# Substitutions in a nanobody directed at a STAS domain protein

The target was a STAS domain-containing protein from Acidobacteriota, possibly represented by a single domain. Its binding site comprised a strand near the N terminus and a neighbouring helix.

Target sequence: MPTQITQIDDASGAHTILRIAGSLTLADAELLACICTELQAQRDVHITLDLSDLNFLDSDSAAVLARLKQQHGIALEGVHLLVQQVIDQAEQGQD

Starting nanobody: DVQLQASGGGSVQAGGSLRLSCVASQNIQSFIYMGWYRQVPGSQRERVALIGESMLMYAGSVEGRFTISRDNAKNSIYLQMNNLKPEDSAVYYCRAAGSGTYWGQGTQVTVSS

Folding the sequences together gives this model.
């Protein structure tokens, strides 16, 4: 099942929510990272990834999300308990 | 040298449909993604829809009304636009990204109320 992403901008353009549904694998996570960096290069924007509909996240993709959070100031919200564990493990391995 | 040829724009009444096509001069499987952007005068180009091997992305304003698809045999992507609204009026551009970034010529979409 493909990864589905919906981009929701607020009226001012200062805040963008990327709602992510389905499964997130490394290739899709890298493409998501490209989308995020393109948005930040285009304008001064705060990005939130809404992961509430994410059903699957592998460890490689979690590392990409951890990098986005730690190095690009991107917020992660809506994280299920099991998905949070994978992200936490990836953050601990970022050294 | 990559060339992208966009077509299918036109004028329709609100509620109508249009189908945009973009043909690439090379094998589109070599791109990481392709997609559609749109621009009104005085604004930045905005992302409308992207398609990768296993990823689909839509702007929230078009989700449920627009469908992006691709045909590798024809080196083409498409944008089916249903239930068009006046705010969808813009020049639509095809984009391909891989080792470089490439843009097609725009195609005008005009939706009258």
């Amino acid at each position: 099942m493909p990864t589905q992403i919906t981009q929701i901008d607020d009226a001012s353009g200062a805040h963008t929510i990327l709602r992510i549904a389905g499964s997130l694998t490394l290739a899709d996570a890298e493409l998501l990272a490209c989308i995020c960096t393109e948005l930040q290069a285009q304008r001064d924007v705060h990005i939130t990834l809404d992961l509430s509909d994410l059903n699957f996240l592998d460890s490689d993709s979690a590392a990409v999300l951890a990098r986005l959070k730690q190095q690009h100031g991107i917020a992660l919200e809506g994280v299920h308990l099991l998905v949070q564990q994978v992200i936490d493990q990836a953050e601990q391995g970022q050294d | 040298d990559v060339q992208l040829q966009a077509s299918g724009g036109g004028s329709v009444q609100a509620g109508g449909s249009l189908r945009l096509s973009c043909v690439a001069s090379q094998n589109i499987q070599s791109f990481i993604y392709m997609g559609w952007y749109r621009q009104v005068p005085g604004s930045q180009r905005e992302r409308v829809a992207l398609i990768g091997e296993s990823m689909l992305m839509y702007a929230g304003s078009v989700e449920g009304r627009f469908t992006i698809s691709r045909d590798n045999a024809k080196n083409s992507i498409y944008l089916q636009m249903n239930n068009l609204k006046p705010e969808d009026s813009a020049v639509y551009y095809c984009r391909a990204a891989g080792s470089g970034t490439y843009w097609g010529q725009g195609t005008q979409v005009t939706v009258s109320s």

All structures and binding effects described here were computed, and would need confirmation by experiment. Numbering runs sequentially along each chain, without an antibody scheme.

Initially, the binder's CDR2 paired backbone to backbone with target strand residues T3, I5 and Q7. Binder Y33, L50, M55 and M57 covered L31 and I35 of the target helix, while binder R47 and R95 formed salt bridges with target E38. Each variant was made from the running best, at first this starting design.

## R to K at position 95

After R to K at position 95, the binder was predicted to hold the target about as tightly as the running best. Either side chain bridged from CDR3 to target E38, suggesting that a positive charge sufficed. Arginine was retained.

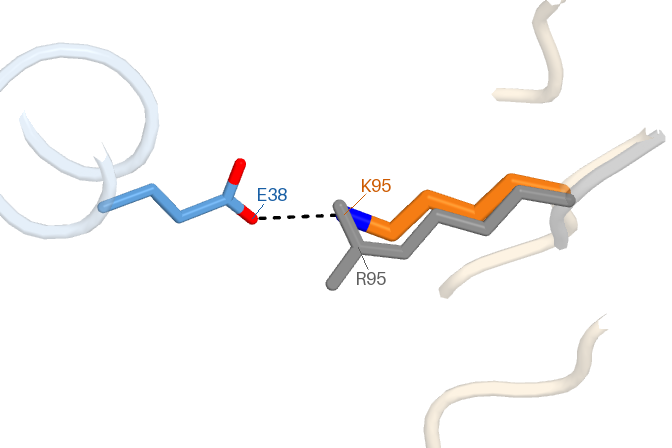
R to K at position 95 beside target E38, with the old side chain gray, the new one orange and target residues blue. Here and below, any dashes link polar atoms that lie close in one sampled model; the text counts only contacts that most of the models share.

## L to T at position 56

Once L to T at position 56 was made, the modelled interaction was essentially preserved. This CDR2 residue bonded to target T3 and I5 through its backbone, which threonine could also do. Leucine stayed.

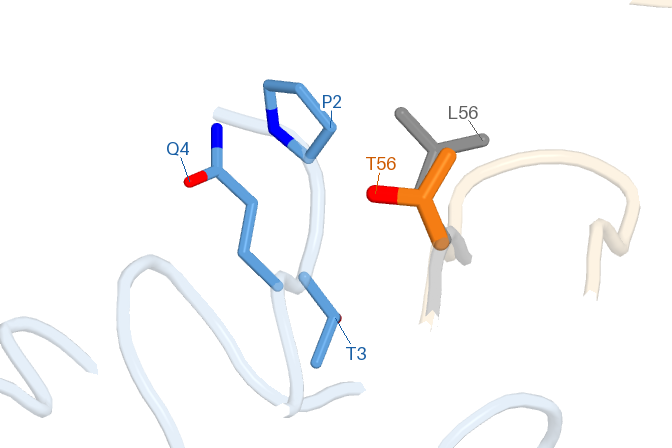
L to T at position 56, with target P2, T3 and Q4.

## L to V at position 56 and M to Y at position 57

This variant combined L to V at position 56 with M to Y at position 57; predicted binding was greatly diminished, and both were discarded. Valine kept the strand pairing and added packing against target P2 and Q4, while tyrosine kept methionine's partners and added a hydrogen bond to target Q7. Elsewhere, contacts were both gained and lost, leaving so large a decline unexplained.

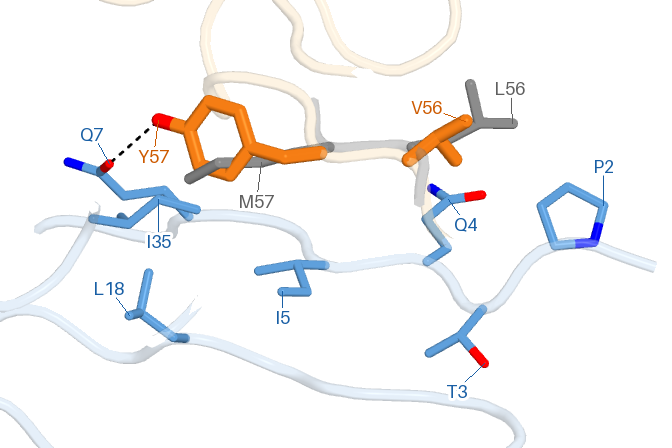
L to V at position 56 and M to Y at position 57, with target P2, Q4, I5, Q7 and I35.

## G to S at position 52

Taken on its own, G to S at position 52 appeared to favor binding in the model. Glycine had made no stable contact, whereas serine grazed target D28 and L31; binder Q44 meanwhile lost its packing against target Q42. Serine may have filled a small gap or steadied CDR2. This variant became the running best.

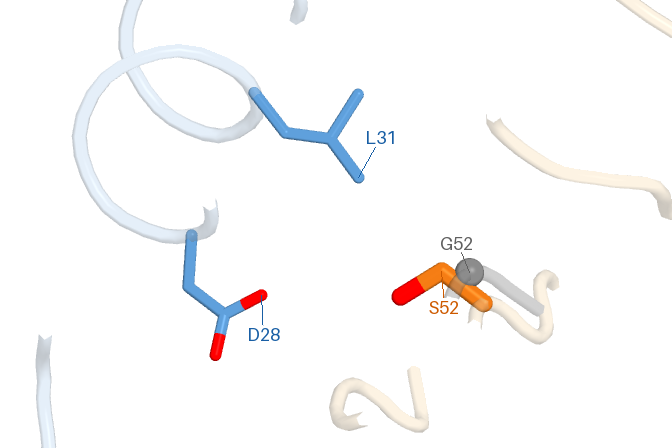
G to S at position 52, with target D28 and L31.

## M to L at position 55

The binder with M to L at position 55 was expected to bind about as avidly as the running best, which stood unchanged. Both side chains lay against target T3, I5, D28 and L31, consistent with their similar size and hydrophobicity.

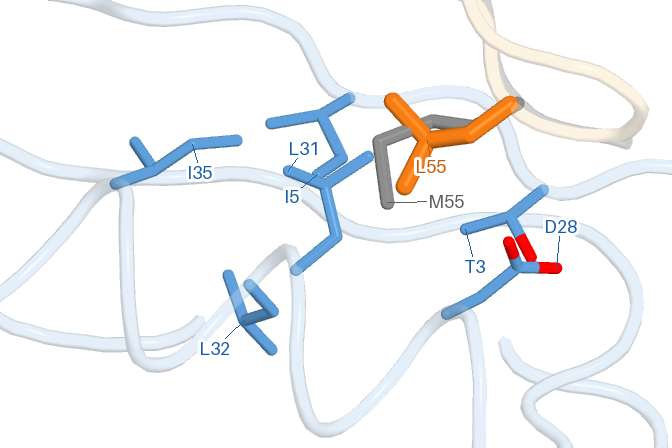
M to L at position 55, with target T3, I5, D28 and L31.

## Y to M at position 58

Under Y to M at position 58, predicted binding was impaired, so tyrosine stayed. The backbone bonds to target I5 and Q7 persisted and offered no explanation. The aromatic ring may have supported the binder's own strand.

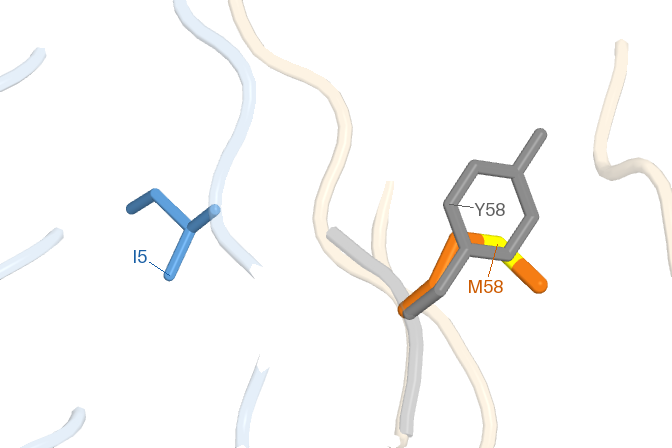
Y to M at position 58, with target I5.

## M to Y at position 55 and Y to I at position 58

After M to Y at position 55 and Y to I at position 58, the binder was predicted to hold the target far more loosely, and the pair was dropped. The variant could not be placed reliably on the target. Tyrosine might have crowded methionine's space between strand and helix, but the ring at position 58 was also lost.

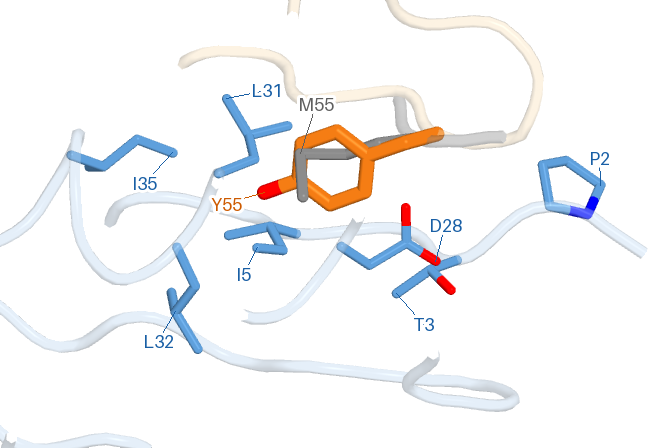
M to Y at position 55, with target T3, I5, D28 and L31.

## Y to F at position 33 and S to D at position 52

Once Y to F at position 33 and S to D at position 52 were made, the computed interaction was undermined, and neither was kept. Phenylalanine still met target L31, but aspartate brought a negative charge close to target D28, and binder M57 lost contact with target I35. Repulsion was a plausible cause, though it was not tested separately.

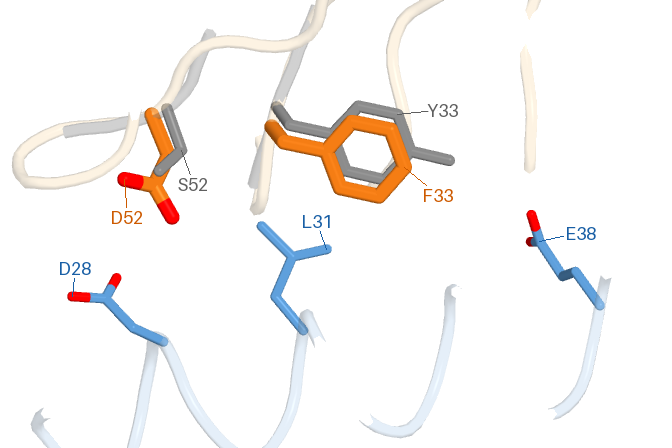
Y to F at position 33 and S to D at position 52, with target D28, L31 and E38.

## M to L at position 55 and M to F at position 57

This variant carried M to L at position 55 and M to F at position 57; predicted binding was enhanced, making it the running best. Leucine retained the earlier contacts, and phenylalanine took over the packing against target I5, Q7 and I35. Binder R47 exchanged its hydrogen bond to target Q7 for contact with I35. Since leucine alone had been neutral, the gain probably involved the rigid, nonpolar ring fitting between strand and helix, perhaps with leucine's help.

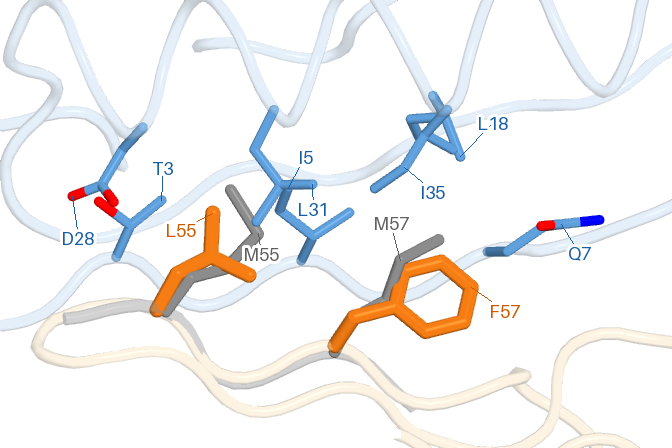
M to L at position 55 and M to F at position 57, with target I5, Q7, L31 and I35.

## Y to R at position 33 and S to R at position 54

Taken together, Y to R at position 33 and S to R at position 54 appeared to disfavor modelled binding and were set aside. Binder R33 kept contact with target L31 and added a salt bridge to E38. Binder R54 replaced serine's hydrogen bond to target D28 with a salt bridge and also bonded to target T25. Desolvating and ordering two long side chains may have cost more than these bonds returned.

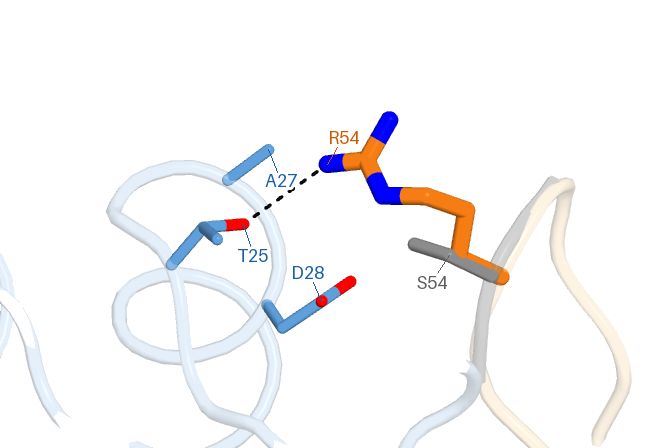
S to R at position 54, with target T25, A27 and D28.

## A to N at position 97

With A to N at position 97, the binder was expected to bind about as avidly as the running best. Neither residue engaged the target steadily from this CDR3 position, and alanine remained.

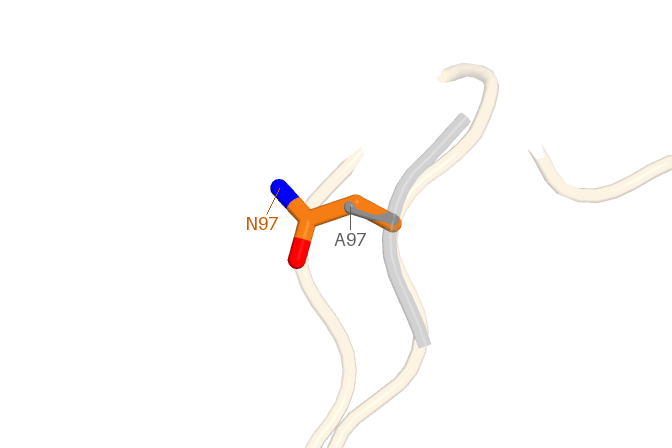
A to N at position 97, with no target residue close enough to draw.

## I to Y at position 32

Binding under I to Y at position 32 was predicted to be roughly preserved. Unlike isoleucine, tyrosine reached from CDR1 to pack against target L31 and hydrogen-bond to the backbone of A27 and L31. These additions brought no evident benefit, and isoleucine stayed.

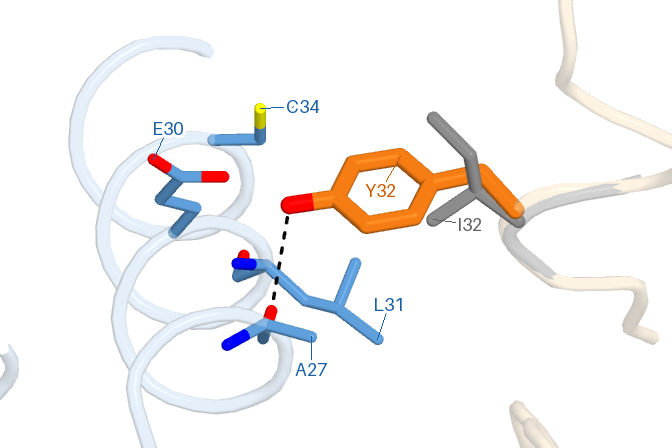
I to Y at position 32, with target A27, E30, L31 and C34.

## L to Y at position 50 and F to H at position 57

After L to Y at position 50 and F to H at position 57, the modelled hold on the target was far looser, and both were rejected. The original residues had covered target I35, but the variant had no dependable binding geometry. More polar rings probably suited this hydrophobic patch poorly, although their separate effects were unknown.

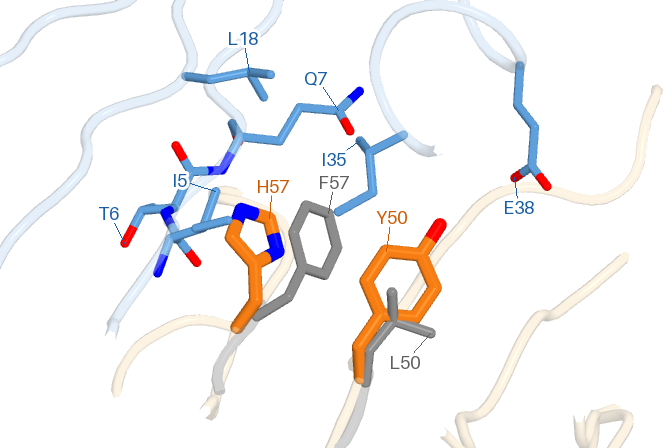
L to Y at position 50 and F to H at position 57, laid onto the earlier design's pose, with target I5, Q7, I35 and E38.

## Q to N at position 29

Once Q to N at position 29 was made, the predicted interaction remained much as in the running best. Neither amide made lasting target contact from CDR1, and glutamine was kept.

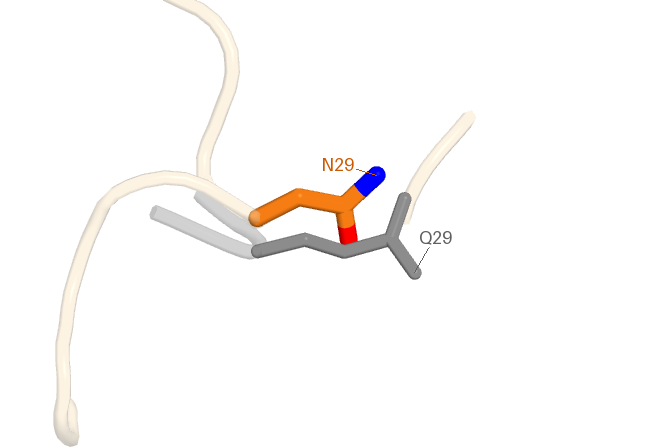
Q to N at position 29, with no target residue within drawing range.

## S to P at position 54

This variant carried S to P at position 54; computed binding was sharply diminished, and serine stayed. Serine had hydrogen-bonded to the backbone of target T3 and to D28, whereas proline only brushed these residues and P2. Lacking both an amide hydrogen and a hydroxyl, proline probably loosened this end of the strand pairing, despite new contacts elsewhere with target Q4 and Q7.

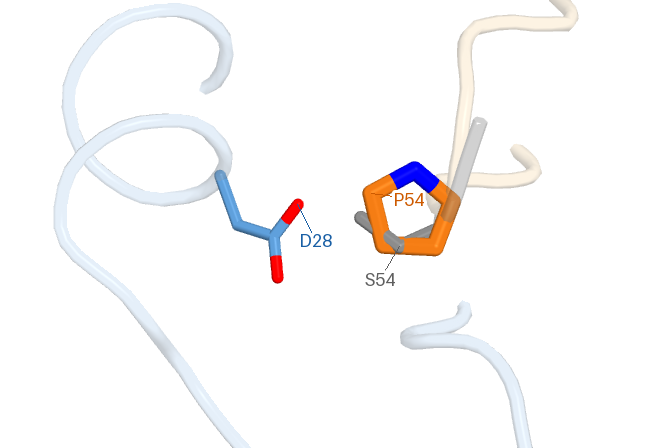
S to P at position 54, with target D28.

## Y to L at position 33 and L to K at position 56

Taken together, Y to L at position 33 and L to K at position 56 appeared binding-neutral in the model and were not adopted. Leucine maintained the packing against target L31, and lysine the backbone bonds to target T3 and I5.

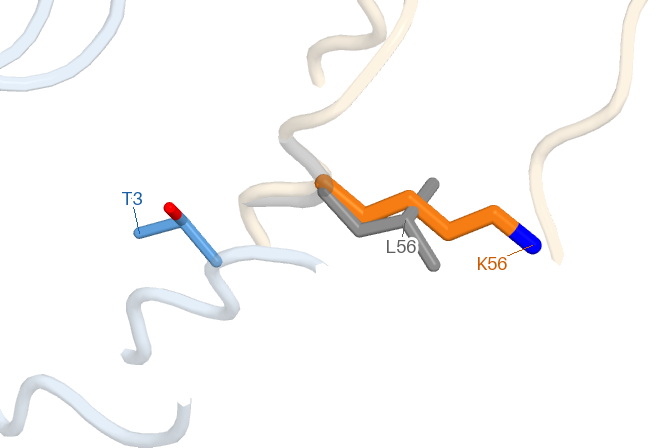
L to K at position 56, with target T3.

## E to D at position 53

The binder with E to D at position 53 was expected to bind about as avidly as the running best. Although within CDR2, neither acid contacted the target consistently, and glutamate remained.

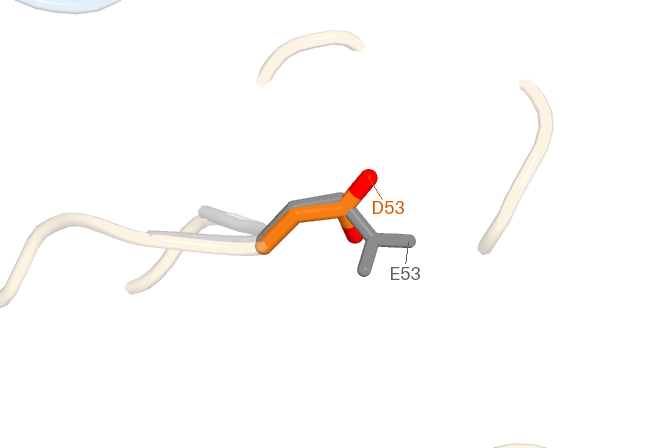
E to D at position 53, with no target residue near enough to show.

## S to D at position 99

Under S to D at position 99, computed binding was essentially preserved. This CDR3 position had no stable target partner with or without the charge, and serine was retained.

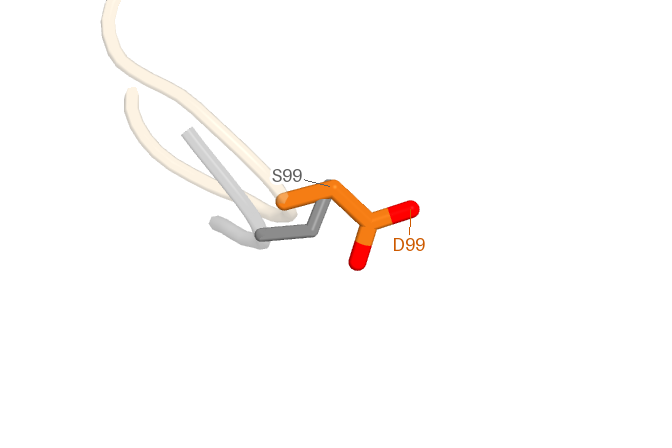
S to D at position 99, with no target residue close enough to appear.

## L to F at position 56 and Y to F at position 58

After L to F at position 56 and Y to F at position 58, the binder was predicted to hold about as tightly as the running best, and neither was carried forward. Both positions kept their backbone bonds, and binder F56 added packing against target P2 and Q4. Set beside the methionine variant, this suggested that the ring at position 58 mattered more than its hydroxyl.

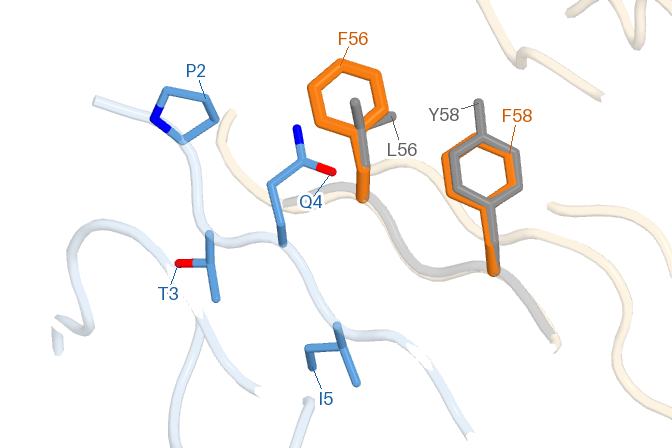
L to F at position 56 and Y to F at position 58, with target P2, T3, Q4 and I5.

## The final design and the target's preferences

The best design overall combined G to S at position 52, M to L at position 55 and M to F at position 57. It was predicted to bind far better than the starting nanobody, through a confidently modelled interface.

Final sequence: DVQLQASGGGSVQAGGSLRLSCVASQNIQSFIYMGWYRQVPGSQRERVALISESLLFYAGSVEGRFTISRDNAKNSIYLQMNNLKPEDSAVYYCRAAGSGTYWGQGTQVTVSS

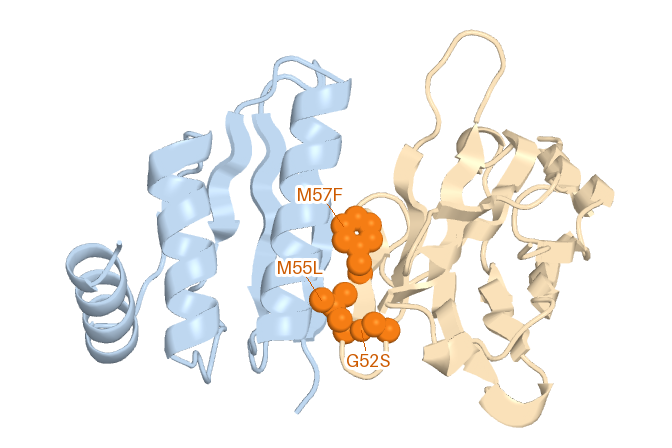
The final complex, with the target pale blue, the binder pale orange and side chains that differ from the start as orange spheres.

The predictions favored a binder that paired with target T3, I5 and Q7 through the backbone of positions 54, 56, 58 and 60. Serine suited position 54, where it also bonded to target D28. Position 56 accepted varied side chains, whereas position 58 appeared to prefer an aromatic ring.

Between the target's strand and helix, the models favored nonpolar binder residues: leucine or methionine at 55 and phenylalanine at 57, alongside leucine at 50. Tyrosine or leucine at 33 covered target L31, and a small, neutral serine suited 52. Binder R47 and either arginine or lysine at 95 complemented target E38, while binder R45 and E63 secured the margins at target Q42 and at T6 and R19, respectively.

The predictions argued against proline at 54 and methionine at 58. With less certainty, because the substitutions came in pairs, they also disfavored an acid at 52, tyrosine at 55, polar rings at 50 or 57, and arginines at 33 and 54. Additional contacts alone did not reliably improve predicted binding.